Target, an AAA+ ATPase domain-containing protein from Flavobacteriales (possibly a single domain of it): MEEIKLKQALTYDNIKNTKRHYIPFTGEFQEVFSTPQDKGVWLIWGASGSGKSSFVMQLVAEFARTYKVIYNSLEEEPDDDDFFLRMERCGIDSVRGNFHAVKDNYDELVQRLKKKQSAKVVVIDSATYFFKGRNAFQDYLTLVRKLFPKKIFIITAHARGNNPEDQLEFDIMHDANMKVRTDAYGAYNKGRKYGIKNPYVIWEERYEELQGYQN

Starting design, a 93-residue minibinder: QTDRENFEQRMRHLMRLYGQSKDEDRKDGFLDHMEDIVEEYKDDNGIEDDDFDLEDFDFDLDDEDGDGSEMTTEETVEKAAAFLRRKRARRAQ

Modelled complex:
């Protein structure tokens, strides 16, 4: 009979003494999202016009202050004018040495990420365009848990009401470490790890205007 | 932006956070992050450990005392340099 190779069981002291590293968030990002570990998955969902693309780019600019970021742009061409204007508005020029945009399918992105010194932060915009077919969720798990468990993945999704639109996106949301819903230019932390403020305000003037509209 | 400018920018940001933080676990994390950046820079530029000196770089943190920093620029750079030397010494064993 074949015996299963067992991983070492961890004692309390092993767990206590594990070195943990955290994202060096500042400002409002720290107030809303605290300091999550520097690995795992962010799912960000929101309807058209909710400010999702702006929030993602603002988050990318914050990460890019110290991390290398690869932005996999599948819904927009990476050289599109609207994509560039968003980069400019969100301050990517100030972190330009840490930002690259591509348009990769699954196999291409895996090959890119296997290179030494590949980006720590990986944006997948969006999940439905990137993970396809009957094995889409298994492909997601393989990417983020098996192949690259030490990277930070930022994955975007469309919304239907308060939830991600498709079953794949919903399943990724349940698996994700950080869960963020954008709505009316607010980015609402829906996870268990949060700071002293919610939401993150994507555009203050517009956010306040939309709050006043709702009686 | 040159490799050196990118390196200095990334290190400057982490050094500023290190000097401002009162949380020892966060401070340890900043030092580890700085080590990763240093090793990346040395690797990309073919710099050997003996030829690398963190104090050769310009890390003018441009911090005002009102921002809550507990450390000067000089103190922060010395702590980071000492950390890197300890890590190098451990690898040589």
């Amino acid at each position: 009979m074949e015996e299963i190779k067992l991983k070492q069981a961890l004692t309390y002291d092993n767990i206590k003494n594990t070195k943990r590293h955290y994202i060096p968030f500042t400002g409002e990002f720290q107030e809303v999202f605290s300091t999550p570990q520097d690995k795992g998955v962010w799912l960000i969902w929101g309807a058209s016009g909710s400010g999702k693309s702006s929030f993602v780019m603002q988050l990318v600019a914050e990460f890019a202050r110290t991390y290398k970021v690869i932005y996999n742009s599948l819904e927009e061409e990476p050289d599109d004018d609207d994509f560039f204007l968003r980069m400019e508005r969100c301050g990517i020029d100030s972190v330009r040495g840490n930002f690259h945009a591509v348009k990769d399918n699954y196999d291409e992105l895996v090959q890119r990420l296997k290179k030494k010194q590949s980006a720590k932060v990986v944006v997948i915009d969006s999940a439905t365009y990137f993970f396809k077919g009957r094995n889409a969720f298994q492909d997601y798990l393989t990417l983020v848990r098996k192949l690259f468990p030490k990277k930070i993945f930022i994955i975007t999704a469309h919304a239907r009401g308060n939830n991600p639109e498709d079953q794949l996106e919903f399943d990724i949301m349940h698996d994700a470490n950080m869960k963020v819903r954008t709505d009316a230019y607010g980015a609402y932390n829906k996870g268990r790890k949060y700071g002293i403020k919610n939401p993150y305000v994507i555009w203050e003037e517009r956010y306040e205007e939309l709050q006043g509209y709702q009686n | 932006q040159t490799d050196r400018e990118n390196f200095e920018q990334r290190m400057r940001h982490l050094m500023r956070l290190y000097g401002q933080s009162k949380d020892e676990d966060r401070k340890d994390g900043f030092l580890d992050h700085m080590e990763d950046i240093v090793e990346e820079y040395k690797d990309d530029n073919g710099i050997e450990d003996d030829d690398f000196d963190l104090e050769d770089f310009d890390f003018d943190l441009d911090d005002e005392d009102g921002d809550g920093s507990e450390m000067t620029t000089e103190e922060t750079v010395e702590k980071a340099a000492a950390f890197l030397r300890r890590k190098r010494a451990r690898r040589a064993q």

The site combines a target loop running from His21 to Thr26, a helix end and loop from Ala64 to Lys68, and patches around Asn98 and Lys116. The binder's helix 1 lies across Pro24, Thr66 and Asn98, while its helix 2 extends from His21 to Lys68 and Lys116. All structures and binding effects described here are computed, and none has been measured. Each round compares a mutation with the parent, the best design so far.

Round 1 makes D32M, which leaves predicted affinity about the same. Asp32, on binder helix 2, hydrogen-bonds to the target's His21. Methionine gives up that bond but rests against both His21 and Lys19, apparently an even trade. The parent is unchanged.

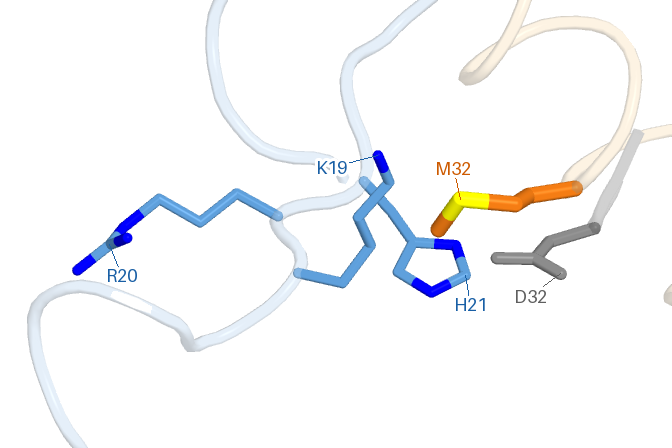
D32M near Lys19, Arg20 and His21, with the old side chain in gray, the new one in orange and target residues in blue. Each close-up shows one of several predicted models, with close polar atoms joined by dashes; the description keeps to bonds found in a majority of the models.

In round 2, L14E is predicted to diminish binding sharply. Leu14, on helix 1, nestles against the target's Pro24 and Thr66, whereas the variant cannot be placed reliably on the target. A carboxylate probably pays too much to shed water beside a proline ring and a threonine methyl group. Leucine stays.

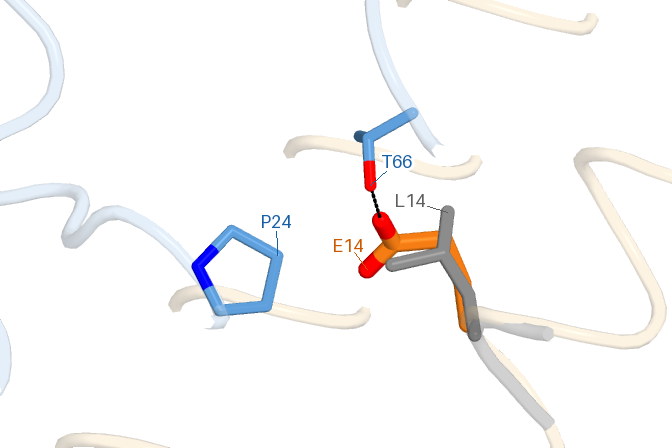
L14E beside the target's Pro24 and Thr66.

R10H, in round 3, is strongly disfavored by the calculation and dropped. Arg10, on helix 1, hydrogen-bonds to the backbone of the target's Thr66 and lies along Thr66, Lys68 and Asn98. Histidine would ease the charge repulsion with Lys68, yet no dependable binding mode emerges. Arginine's reach and hydrogen-bonding geometry seem to matter more.

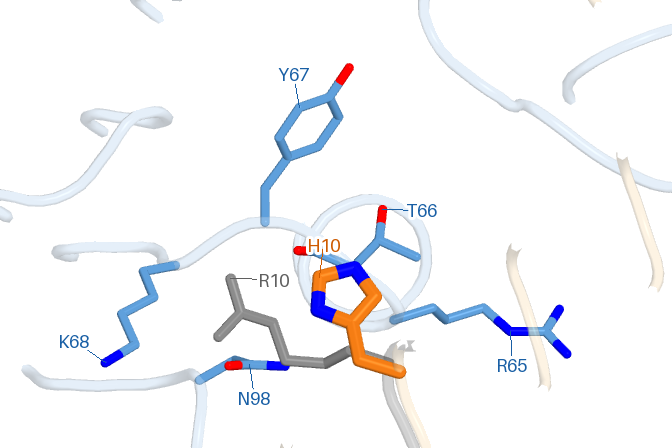
R10H overlaid on the parent's pose, near the target's Thr66, Lys68 and Asn98.

With R26N in round 4, predicted affinity falls. Arg26, on helix 2, touches the target's Thr35, which the shorter asparagine may be unable to reach. The variant's placement is uncertain, so that explanation is tentative. Arginine is retained.

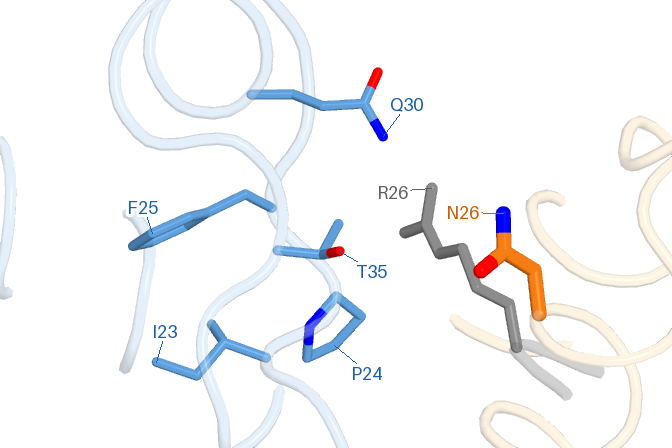
R26N with the target's Pro24, Gln30 and Thr35.

Round 5 tests Q1T, and the calculation shows no clear preference. The binder's N-terminal Gln1 hydrogen-bonds to the backbone of the target's Gly97, while threonine leans on Arg96 instead. Small shifts elsewhere, including a new salt bridge from binder Asp44 to target Lys68, bring no net benefit. The terminal hydrogen bond looks replaceable, and the parent stands.

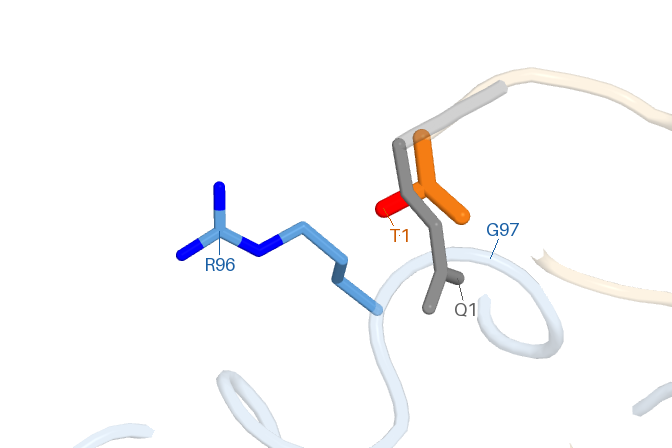
Q1T next to the target's Arg96 and Gly97.

Round 6 introduces Q9R, which is predicted to boost binding. Gln9, on helix 1, hydrogen-bonds to the backbone of the target's Ser94. Arginine instead bonds to the backbone of Ala64 and Arg65 and lies against Val95. Carbonyls at the end of a helix are good partners for a guanidinium group, which may explain the gain.

Elsewhere, binder Arg10 moves away from the like-charged Lys68 of the target, binder Asp44 pairs with that lysine, and binder Asn6 meets Gly97. The Asp44 and Asn6 contacts also appeared with Q1T, so they are unlikely to be sufficient alone. Q9R becomes the parent.

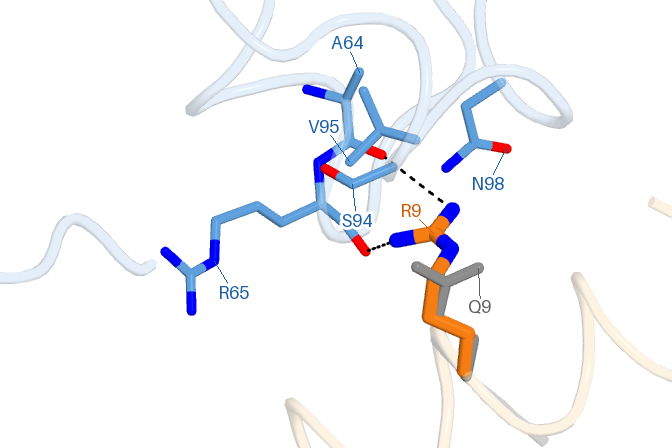
Q9R among the target's Ala64, Arg65, Ser94 and Val95.

H13F, in round 7, makes little difference to predicted binding. His13, on helix 1, hydrogen-bonds to the target's Arg65 and also touches Thr66. Phenylalanine loses the bond but extends its contact to Pro24 and Thr26, while binder Leu14 and His33 lose their hold on Pro24. The ring seems to redistribute packing more than add to it, and it is not adopted.

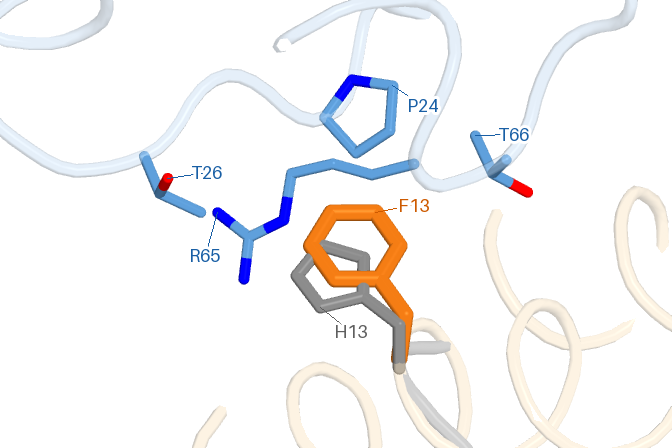
H13F with the target's Pro24, Thr26, Arg65 and Thr66.

In round 8, the I37Y variant is predicted to bind far more weakly. Ile37, on helix 2, only grazes the target's Thr66, and with tyrosine the complex has no well-defined arrangement. The large ring may crowd the interface or disturb the binder's own helices, but so slight a contact cannot settle the cause. Isoleucine remains.

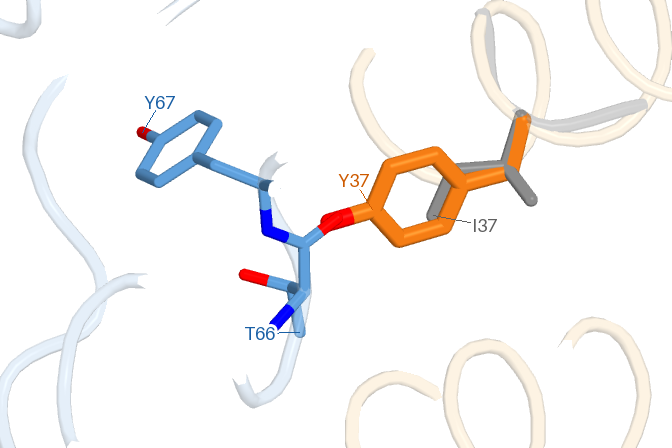
I37Y superimposed on the parent's pose, by the target's Thr66 and Tyr67.

Round 9 brings L17M, and predicted affinity falls steeply. In the parent, Leu17 on helix 1 sits against the target's Thr26. Methionine shifts to Pro24, while binder His13 also engages Pro24 and binder Arg26 meets Tyr22. Leucine's branched shape may seat the helix better, though these contacts do not account for so large a loss. The mutation is discarded.

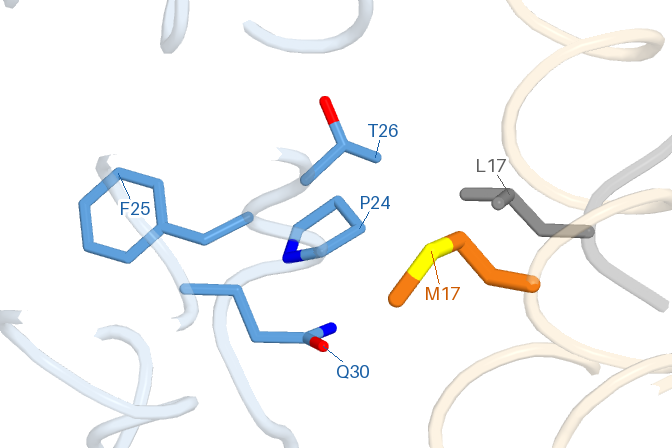
L17M along the target's Pro24, Phe25 and Thr26.

Q1E, in round 10, is disfavored by the calculation. Glutamate keeps the terminal hydrogen bond to the backbone of the target's Gly97, but binder Arg9 loses its contact with Val95 and its bond to the Arg65 backbone. Since neutral threonine was tolerated here in an earlier parent, the negative charge may be drawing Arg9 out of position. Gln1 is kept.

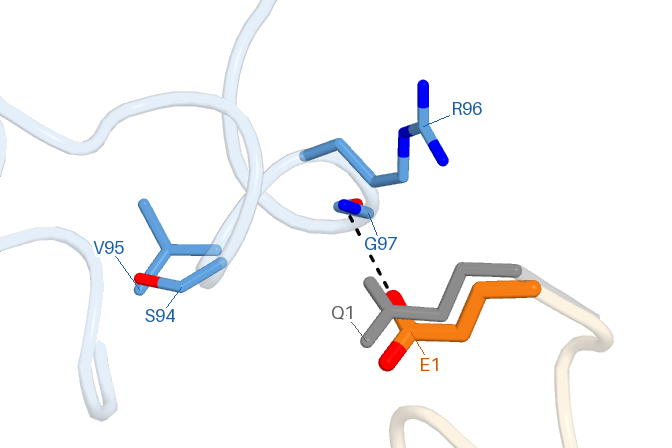
Q1E near the target's Val95, Arg96 and Gly97.

Round 11 makes E40F, which is predicted to diminish binding greatly. Glu40, on helix 2, forms a salt bridge with the target's Lys68 and touches Gln117. Phenylalanine cannot pair with the lysine, and the model no longer settles on a trustworthy complex. This polar patch appears to need its charge partner, so the parent holds.

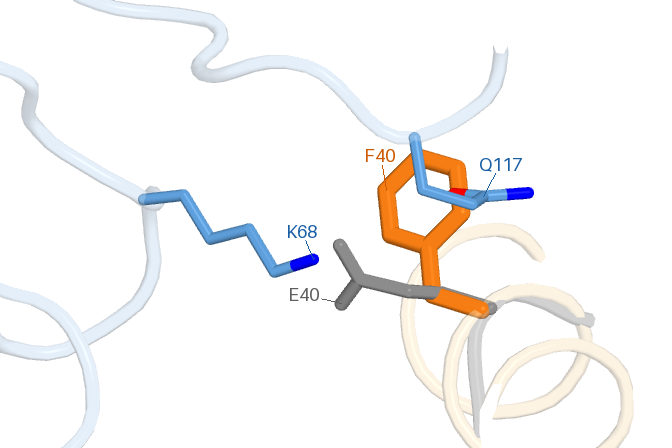
E40F laid over the parent's pose, facing the target's Lys68 and Gln117.

With G29N in round 12, predicted affinity rises. Gly29, on helix 2, merely brushes the target's His21. Asparagine rests against Tyr22 and hydrogen-bonds to its backbone, and binder His33 gains hydrogen bonds to that backbone and to Tyr67. Binder Arg10, His13 and Leu14 give up their packing against Thr66, although Arg10 keeps its backbone bond. A short amide suits the exposed backbone of a loop, and the better anchoring of helix 2 presumably outweighs the lost packing. The new parent carries Q9R/G29N.

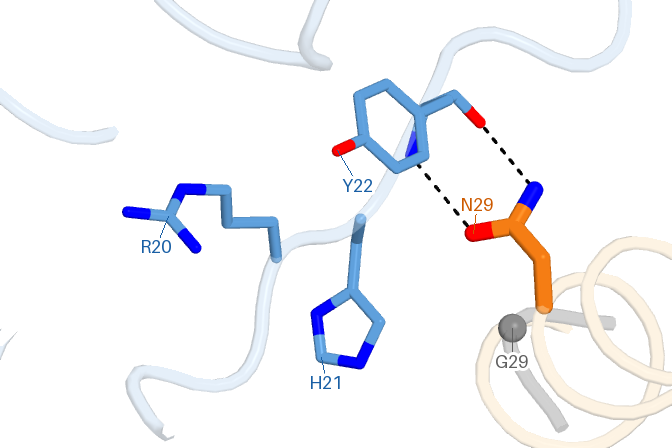
G29N beside the target's Arg20, His21 and Tyr22.

Round 13 tries D32M on this parent, with predicted binding essentially unchanged. Methionine again forfeits the aspartate's hydrogen bond while staying against the target's His21, this time without reaching Lys19. That bond seems to contribute little, and Asp32 is left in place.

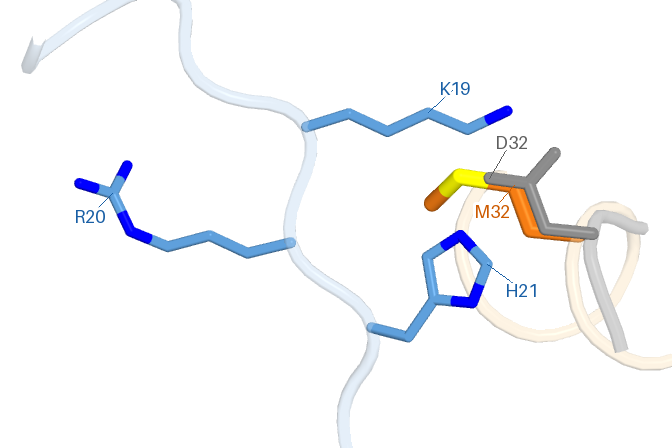
D32M with the target's Lys19, Arg20 and His21.

In round 14, L14K is heavily disfavored by the calculation. Binder Leu14 now touches only the target's Pro24, yet lysine leaves the complex without a credible pose. Both charges have fared badly here, which suggests a need for a nonpolar side chain, whether for the interface or for the binder's fold. Leucine is retained.

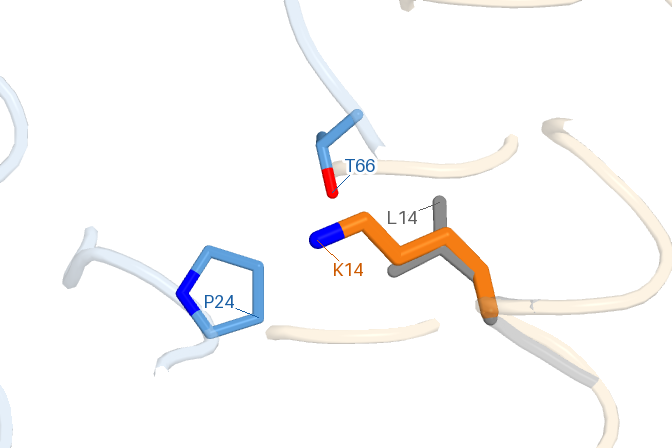
L14K overlaid on the parent's pose, near the target's Pro24 and Thr66.

Round 15 returns to H13F, and predicted affinity holds about level. The binder's phenylalanine stays against the target's Arg65, exchanging histidine's hydrogen bond for contact with Thr26. Either ring appears to serve, so the parent continues with His13.

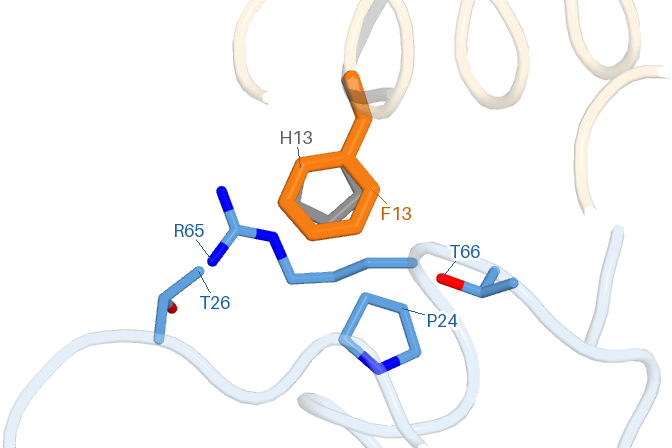
H13F near the target's Thr26 and Arg65.

The R10W variant of round 16 is predicted to bind much more weakly and is set aside. Binder Arg10 bonds to the backbone of the target's Thr66 and lies along Asn98, while tryptophan yields no reliable docking. With both a small and a large ring disfavored, the likely requirement is a long, flexible, positively charged hydrogen-bond donor.

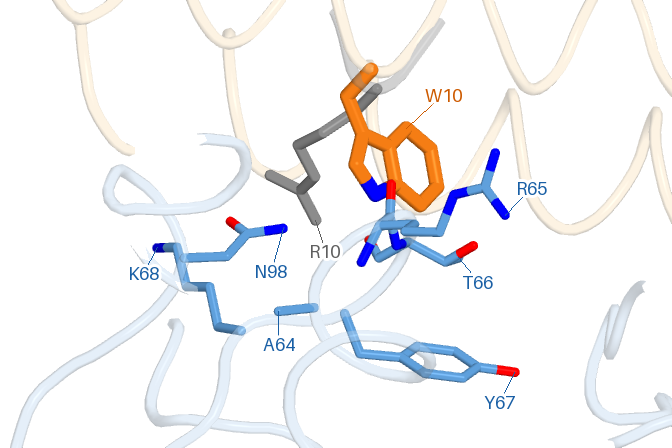
R10W superimposed on the parent's pose, among the target's Thr66, Lys68 and Asn98.

Round 17 tests R90A, which has no appreciable effect on predicted binding. Position 90 lies on binder helix 3, and neither arginine nor alanine makes lasting contact with the target. The parent stays as it is.

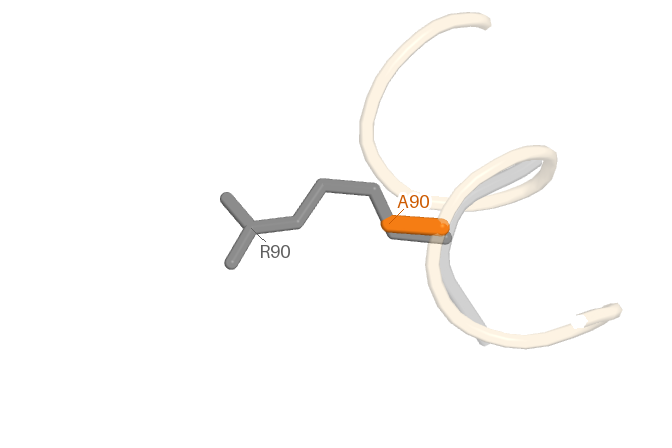
R90A, with no target residue close enough to be drawn.

In round 18, R9G is predicted to diminish binding. Glycine removes binder Arg9's bonds to the backbone of the target's Ala64 and Arg65, along with its contact with Val95, and offers nothing steady in return. It may also loosen helix 1. Arginine, favored over both glutamine and glycine, is kept.

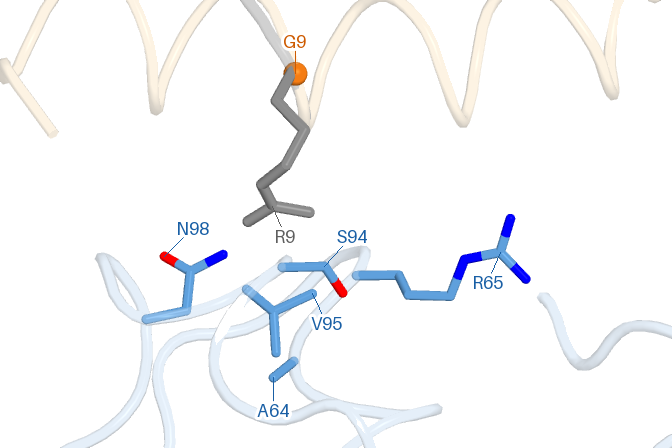
R9G near the target's Ala64, Arg65 and Val95.

The best design is Q9R/G29N, which has a confidently modelled interface and is predicted to bind far more tightly than the start: QTDRENFERRMRHLMRLYGQSKDEDRKDNFLDHMEDIVEEYKDDNGIEDDDFDLEDFDFDLDDEDGDGSEMTTEETVEKAAAFLRRKRARRAQ

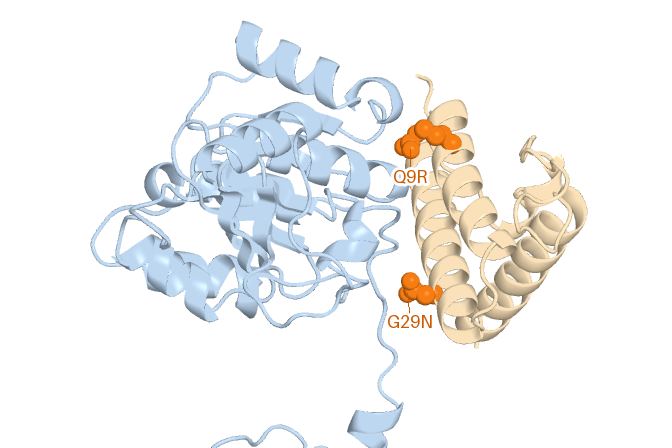
The final complex, with the target in pale blue, the binder in pale orange and the Q9R/G29N side chains as orange spheres.

For this target, the predictions favor side chains that hydrogen-bond to its exposed backbone. On the binder, that means arginine at 9 for Ala64 and Arg65, arginine at 10 for Thr66, and asparagine at 29, supported by His33, for Tyr22. They also favor leucines at 14 and 17 against the target's Pro24 and Thr26, and glutamate at 40 facing Lys68. Binder Asp43 and Asp44 add salt bridges to Lys116 and Lys68, though neither was mutated.

Binder positions 13, 32 and 90 tolerate the substitutions tried, and position 1 accepts threonine. The calculations argue against a charge at 14, aromatic rings at 10, 37 or 40, methionine at 17, glycine at 9, glutamate at 1 and asparagine at 26.